The target is an RNA polymerase sigma-70 ECF-like HTH domain-containing protein from Flavobacteriaceae.

Target sequence: MENHFVEALKHNDEQIIKELYDNYRNSFLGFSKKYNIAKADSLDIYQEAFLAMRKHAISGKLLEVNSSFKTYLFGIGKHLIYKKLKEYASKRSYEQVLHKVESDYEEIVIESPDKLTKEQELLRHYFKQLGNSCQQMLTLSFYRGLTNEEIATLEGYENEAVVRSQKSRCLKTLKNLIKNPPK

Starting minibinder: GLEELLKALEKAAKAGDSEFAFLITLVIVALYGTKDPKVRETFSRLREIYKDKNAVVYNAVDRGLKM

Backbone model:
Amino acid sequence: MENHFVEALKHNDEQIIKELYDNYRNSFLGFSKKYNIAKADSLDIYQEAFLAMRKHAISGKLLEVNSSFKTYLFGIGKHLIYKKLKEYASKRSYEQVLHKVESDYEEIVIESPDKLTKEQELLRHYFKQLGNSCQQMLTLSFYRGLTNEEIATLEGYENEAVVRSQKSRCLKTLKNLIKNPPK
Amino acid sequence: GLEELLKALEKAAKAGDSEFAFLITLVIVALYGTKDPKVRETFSRLREIYKDKNAVVYNAVDRGLKM
Repeated sequence: MENHFVEALKHNDEQIIKELYDNYRNSFLGFSKKYNIAKADSLDIYQEAFLAMRKHAISGKLLEVNSSFKTYLFGIGKHLIYKKLKEYASKRSYEQVLHKVESDYEEIVIESPDKLTKEQELLRHYFKQLGNSCQQMLTLSFYRGLTNEEIATLEGYENEAVVRSQKSRCLKTLKNLIKNPPK
Repeated sequence: GLEELLKALEKAAKAGDSEFAFLITLVIVALYGTKDPKVRETFSRLREIYKDKNAVVYNAVDRGLKM
């Protein structure tokens, strides 16, 4: 995460905050078009996502996140889009769009490095030996920085305790693969 | 195996790719509670590499050393 952006949010540097807000607004509106939400709702979601970003900077949450500023901001925005689409479902059917939001969380890792070292390929190799549900869980938690509660809402788990338990099992599986690699 | 992976962790950390850091963090957390002294030695070196460079990886490895 770009440290000087985090510091600007923490210390209320209004000029840098305005530049950050303006720089990502049109990108977010373009990004949100595929979810068939009203432009006014997309603007409200963007503003709410940016406010949450500030709260996370002040609380120190962003120190736990390995993703870029943009990736994290848009992750919050996707969560808010999901919530908005559930509200639309009470007025009309949006089931296909809700499914699309859930699917797109799996694709955010597509901005991977163009070139991997031999050592990076080995680490990725162990990760790829996990089942798809574990890869998704660990990506949402460690790359996207979603809380267990946010993952439970997004993925349809009963509660955050279920997510915590599943994440623990995924980490244990990874540990076992490292210690006892398949032939 | 474990030894090969520990060497790979250090080399990947020295390469400094920030987008790869989540996999490094993930492997550190997966190795929590491992009694092999090479794991603790590797964590000590990773902590020094990531000091003032990546707080997420630093905090993960520091937590592992304090267990």

All structures and binding outcomes here come from computer prediction, and none has been measured.

## Step 1: Two asparagines

The binder mutations A8→N and F22→N rank far worse, and the starting sequence remains the working design. A8 lay against the target's E119, and F22 against its F142 and Y143, but the variant cannot be placed reliably. Losing the aromatic contact is a plausible cause, though neither mutation is tested alone.

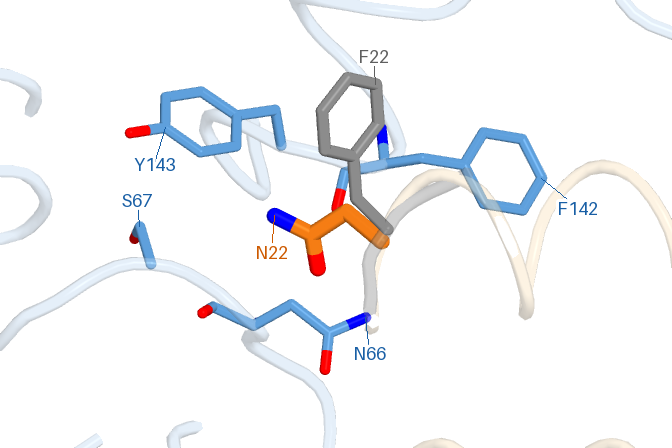
F22→N near target F142 and Y143, with the variant laid onto the earlier pose (old side chain gray, new orange, target residues blue). Dashes in these pictures mark polar contacts in a single prediction; a bond that most other predictions lack is treated as absent in the text.

## Step 2: Three charged side chains

Together, A8→K, D17→E and Y32→R are predicted to weaken binding and are dropped. K8 reaches the target's L122 as well as E119, and E17 meets its Q120. R32, however, loses the backbone hydrogen bond that Y32 made to target K175, and the binder's E19 loses its bond to Y143. These losses may outweigh the gains.

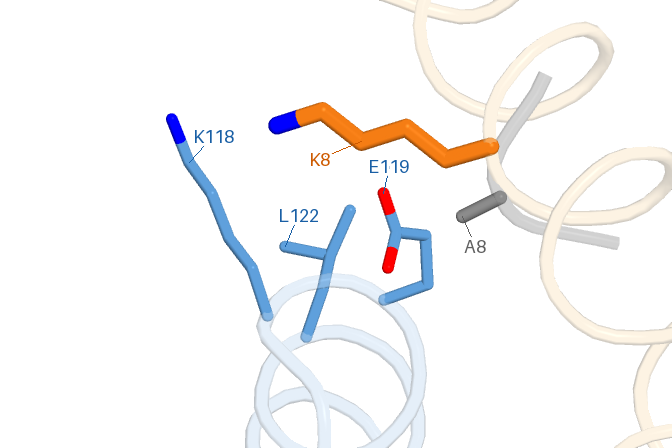
A8→K beside target K118, E119 and L122.

## Step 3: Aspartate in helix 1

L9→D is predicted to be neutral and is not kept. It trades a hydrophobic contact with target L123 for a negative charge near target E119, and the binder's K11 loses its salt bridge there. A new salt bridge from binder E19 to target R124 may compensate.

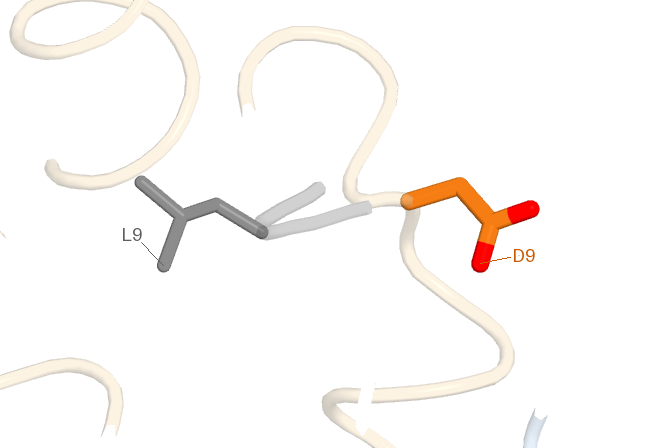
L9→D, with the old binder laid onto the new pose.

## Step 4: Tryptophan in helix 2

A30→W ranks worse and is discarded. The alanine sat against target L174, while the tryptophan meets L171 and K175 in a different binding pose. The large ring probably does not fit where the methyl group did.

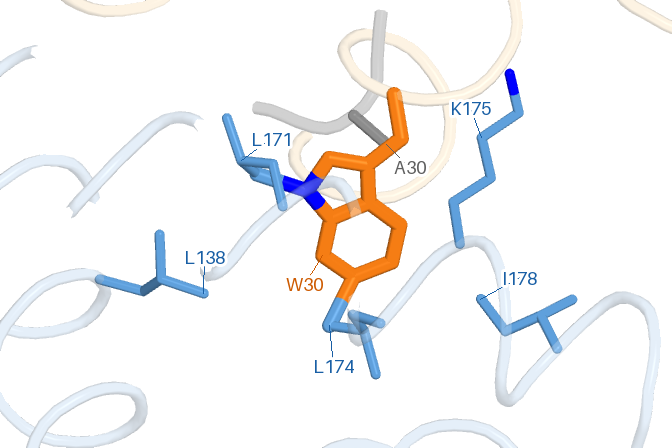
A30→W among target L171, L174 and K175, with the old binder laid onto the new pose.

## Step 5: Glycine and tyrosine

Combining A21→G with L26→Y is predicted to be strongly deleterious, so neither stays. A21 only grazed target N66, but L26 nestled among the target's F127, L138, F142 and L174. The variant has no dependable pose. Tyrosine may crowd that greasy pocket, and glycine may destabilize the helix.

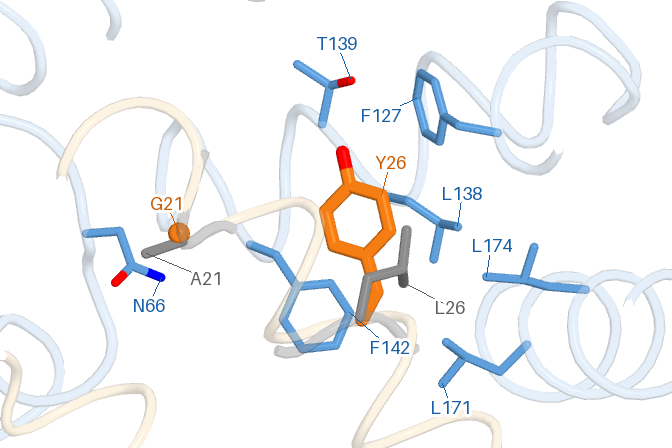
L26→Y and A21→G, with target residues including N66, F127, L138 and F142.

## Step 6: Positions 4 and 25

E4→K with T25→Y is predicted to be harmless but no help, leaving the working design unchanged. K4 largely gives up the contact with target L122. Y25 still touches target F142 and rests against N66 instead of hydrogen bonding to it, apparently an even trade.

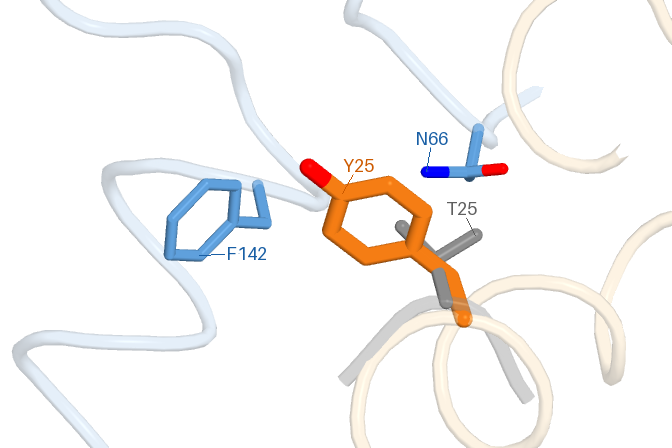
T25→Y beside target N66 and F142.

## Step 7: Two smaller hydrophobic residues

F20→L and I24→V are predicted to strengthen binding, and both enter the working design. F20 spanned the target's L116, Q120 and L123, whereas L20 keeps only Q120. Position 24 just brushes L123 before and after. The smaller side chains may let helix 2 settle better, since the binder's F22 now reaches target T139 and its A30 reaches K175.

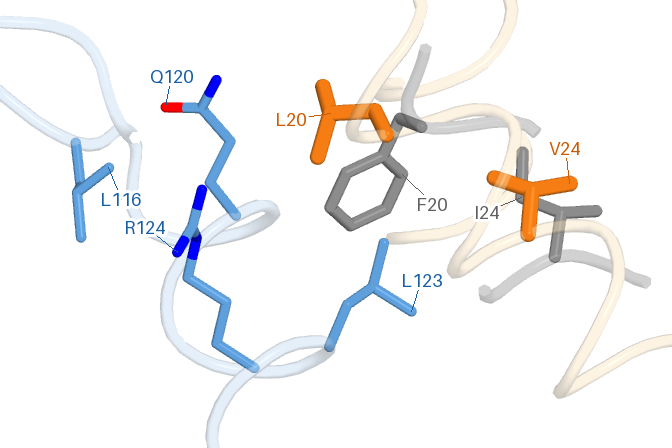
F20→L and I24→V near target L116, Q120, L123 and R124.

## Step 8: Alanine in helix 4

G64→A ranks better and is carried forward. Neither residue has a lasting contact with the target, and the binder's Y32 loses its backbone hydrogen bond to target K175, so the interface offers no explanation. Alanine favors helices more than glycine does and may steady the binder's fold.

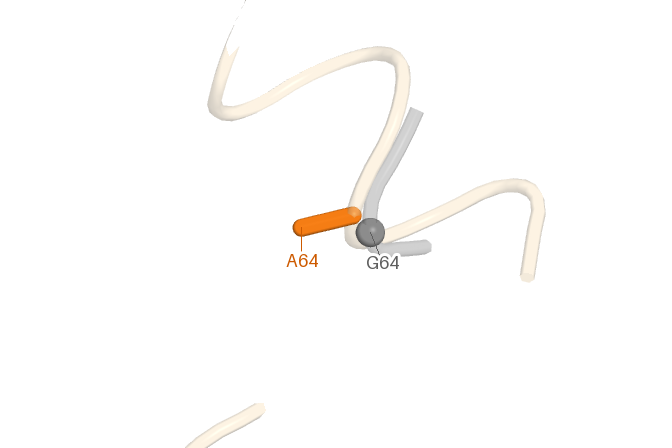
G64→A, with no target residue close enough to draw.

## Step 9: Positions 17 and 21

The pair D17→N and A21→F is predicted to be beneficial and joins the working design. Both positions previously lacked a stable hold on the target. Now N17 touches target P113 and hydrogen bonds to Q120, while F21 lies against target N66 and bonds to it through the backbone. The binder's S18 also bonds to N66's backbone. Either mutation, or both, could account for the gain.

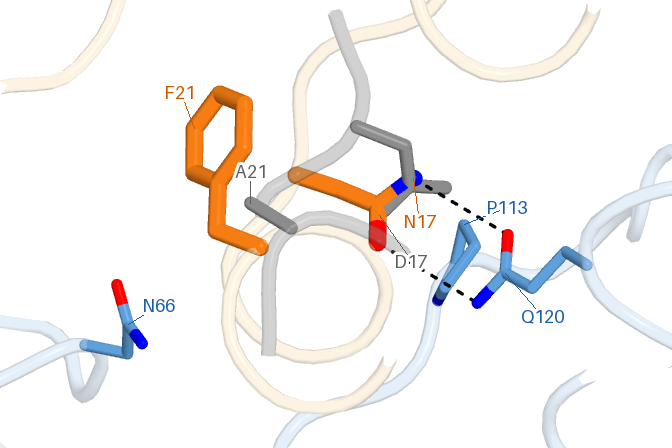
D17→N and A21→F near target N66, P113 and Q120, with the old binder laid onto the new pose.

## Step 10: Methionine and phenylalanine

With A12→M and N54→F, the binder ranks worse, and the pair is set aside. M12 makes fuller contact with target E119 and L123 than alanine did, while position 54, in a loop, goes from skimming target N66 to skimming M1. The binder's N17 and S18 lose their recent contacts with P113 and N66, which may cost more than methionine adds.

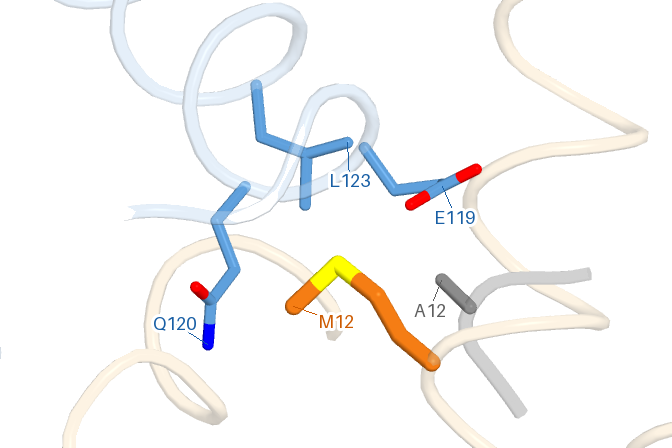
A12→M beside target E119, Q120 and L123.

## Step 11: A leucine isomer

L5→I is predicted to be harmful and is not adopted. Isoleucine keeps leucine's contacts with target L123, Y126 and I178 and adds L122. Yet the binder's N17 and S18 again let go of P113 and N66. Branching close to the backbone may nudge helix 1 enough to disturb them.

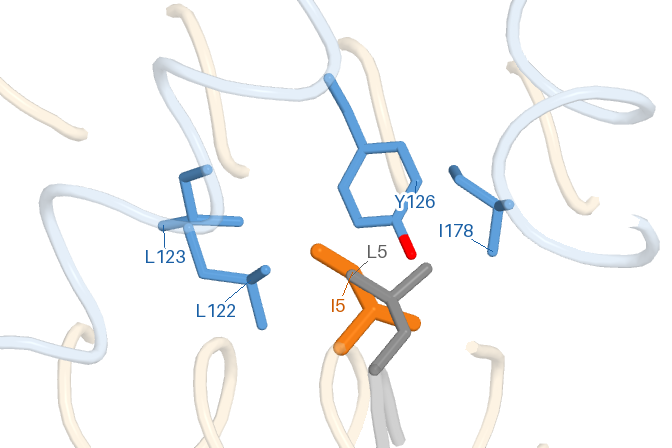
L5→I among target L122, L123, Y126 and I178.

## Step 12: Position 63

R63→A ranks worse, so the arginine stays. Neither side chain engages the target consistently. The effect seems indirect, with hydrogen bonds lost from binder S18 to target N66 and from binder E19 to target Q120.

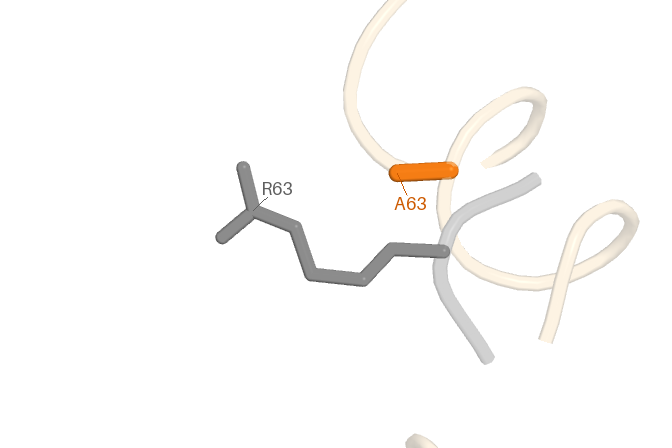
R63→A, with no target residue within drawing range.

## Step 13: Positions 3, 7 and 63

E3→D, K7→E and R63→A together rank far worse and are rejected. None of these positions holds the target before or after, but the binder's E4, L5 and N17 lose contact with target L122, L123 and P113, respectively. The drop exceeds that of R63→A alone, perhaps because the added mutations unsettle helix 1 or repel the nearby target E119.

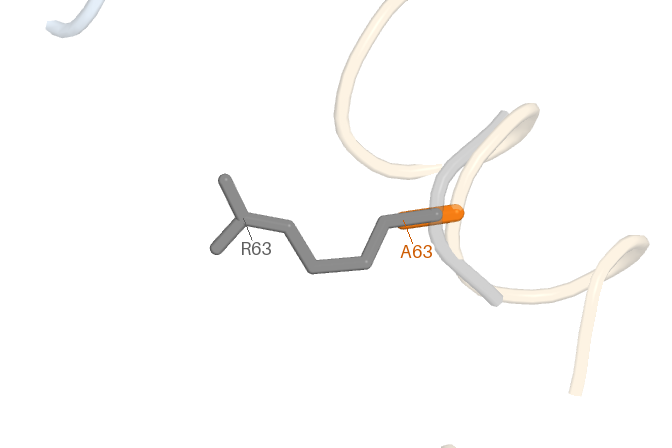
R63→A, with no target residue near enough to show.

## Step 14: Serine and tyrosine

N17→S with A30→Y is predicted to weaken binding sharply, and the working design stands. S17 loses asparagine's hold on target P113 and Q120. Y30 leaves target L174 and touches L171, K172 and K175 as the pose shifts. As with tryptophan, position 30 seems short of room, though serine may share the blame.

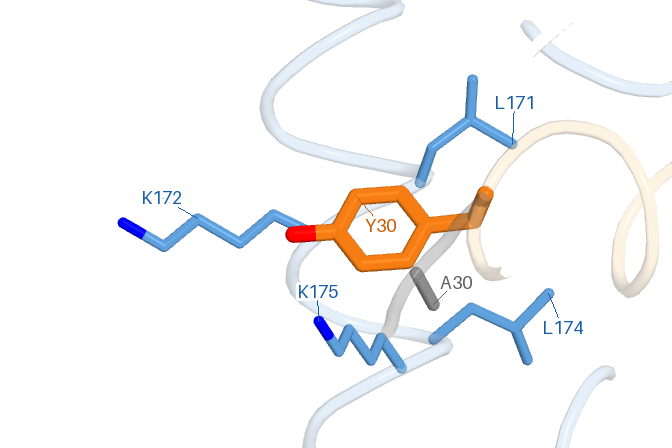
A30→Y among target L171, K172, L174 and K175.

## Step 15: Aspartate in a loop

N54→D is predicted to be deleterious and is left out. Asparagine only grazes target N66, and aspartate grazes M1 and N66, which explains little. As in the phenylalanine variant, the binder's N17 and S18 lose their contacts with P113 and N66, suggesting that N54 supports them indirectly.

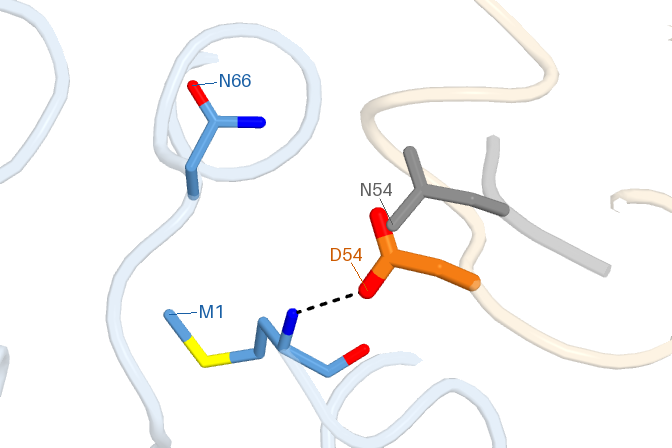
N54→D near target M1 and N66.

## Step 16: Positions 11 and 56

K11→D and V56→I rank worse, and neither is retained. I56 touches the same target stretch as valine, L63 through N66. D11 still meets target E119 but now brings a like charge to it, so repulsion is a reasonable suspect.

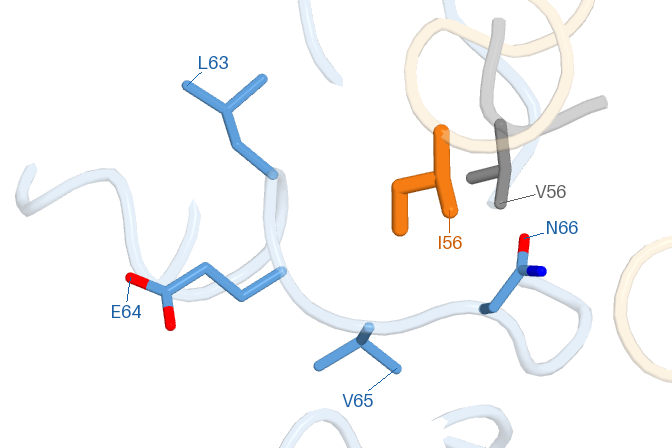
V56→I beside target L63, E64, V65 and N66.

## Step 17: Positions 49, 60 and 63

I49→T, A60→S and R63→A are predicted to be helpful, and all are kept. None of these positions had a persistent target contact, and T49 still has none. In a shifted pose, S60 hydrogen bonds to the backbone of target F142, and A63 rests against that residue. The binder's V56 gains target Y143 and its L31 gains K179, while helix 1 gives up contacts with L122, L123 and Y126. R63→A ranked worse alone, so any benefit from it seems to depend on its companions, perhaps by letting helix 4 approach F142.

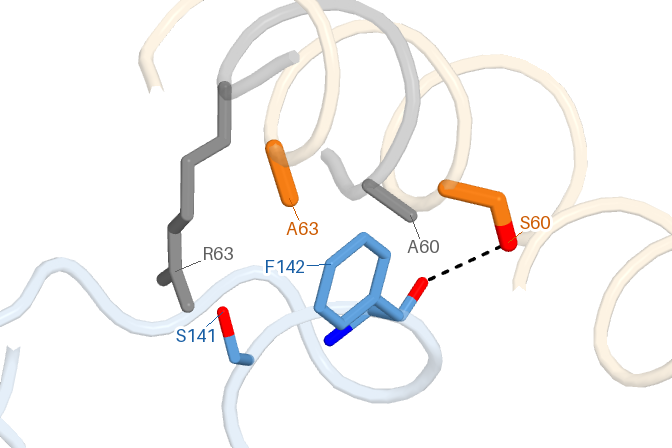
R63→A and A60→S near target S141 and F142, with the old binder laid onto the new pose.

## What the predictions favor

This working design is the best overall, ranking far better than the start, with a confidently predicted interface.

Final sequence: GLEELLKALEKAAKAGNSELFFLVTLVIVALYGTKDPKVRETFSRLRETYKDKNAVVYNSVDAALKM

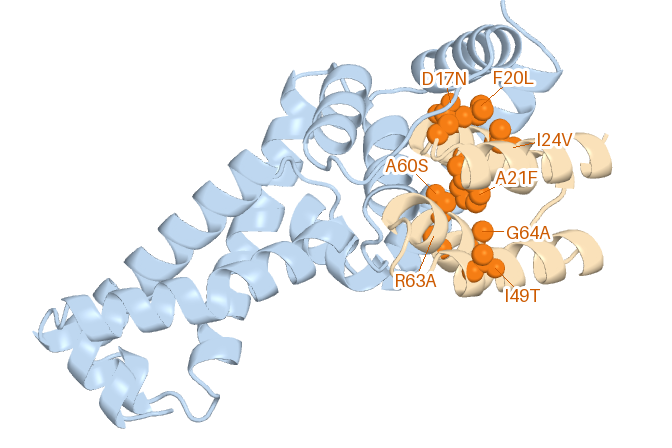
The final complex, with the target pale blue, the binder pale orange and side chains that differ from the start as orange spheres.

The predictions favor a hydrophobic face on binder helix 2. An aromatic F22 and an aliphatic L26 cover the target's F127, L138 and F142, with F22 also reaching Y143. Binder L23 and V27 meet target L123, while V29, a small A30 and L31 line the target helix from L171 to K179.

At the edge, polar groups suit the target's Q120 and R124. Binder N17 and E19 hydrogen bond to Q120, E19 forms a salt bridge with R124, and a modest-sized L20 sits alongside. Helix 4 supplies a second surface, where N59 and S60 bond to the target backbone at Y143 and F142, V56 touches Y143, and a small A63 joins the nearby M67 against F142.

The clearest thing to avoid is a bulky ring at binder position 30. Evidence from combined mutations also argues against a small polar residue at 22, tyrosine at 26 and aspartate at 11. Even subtle swaps such as L5→I and N54→D rank worse, so the predictions favor judging each mutation by its effect on the whole interface.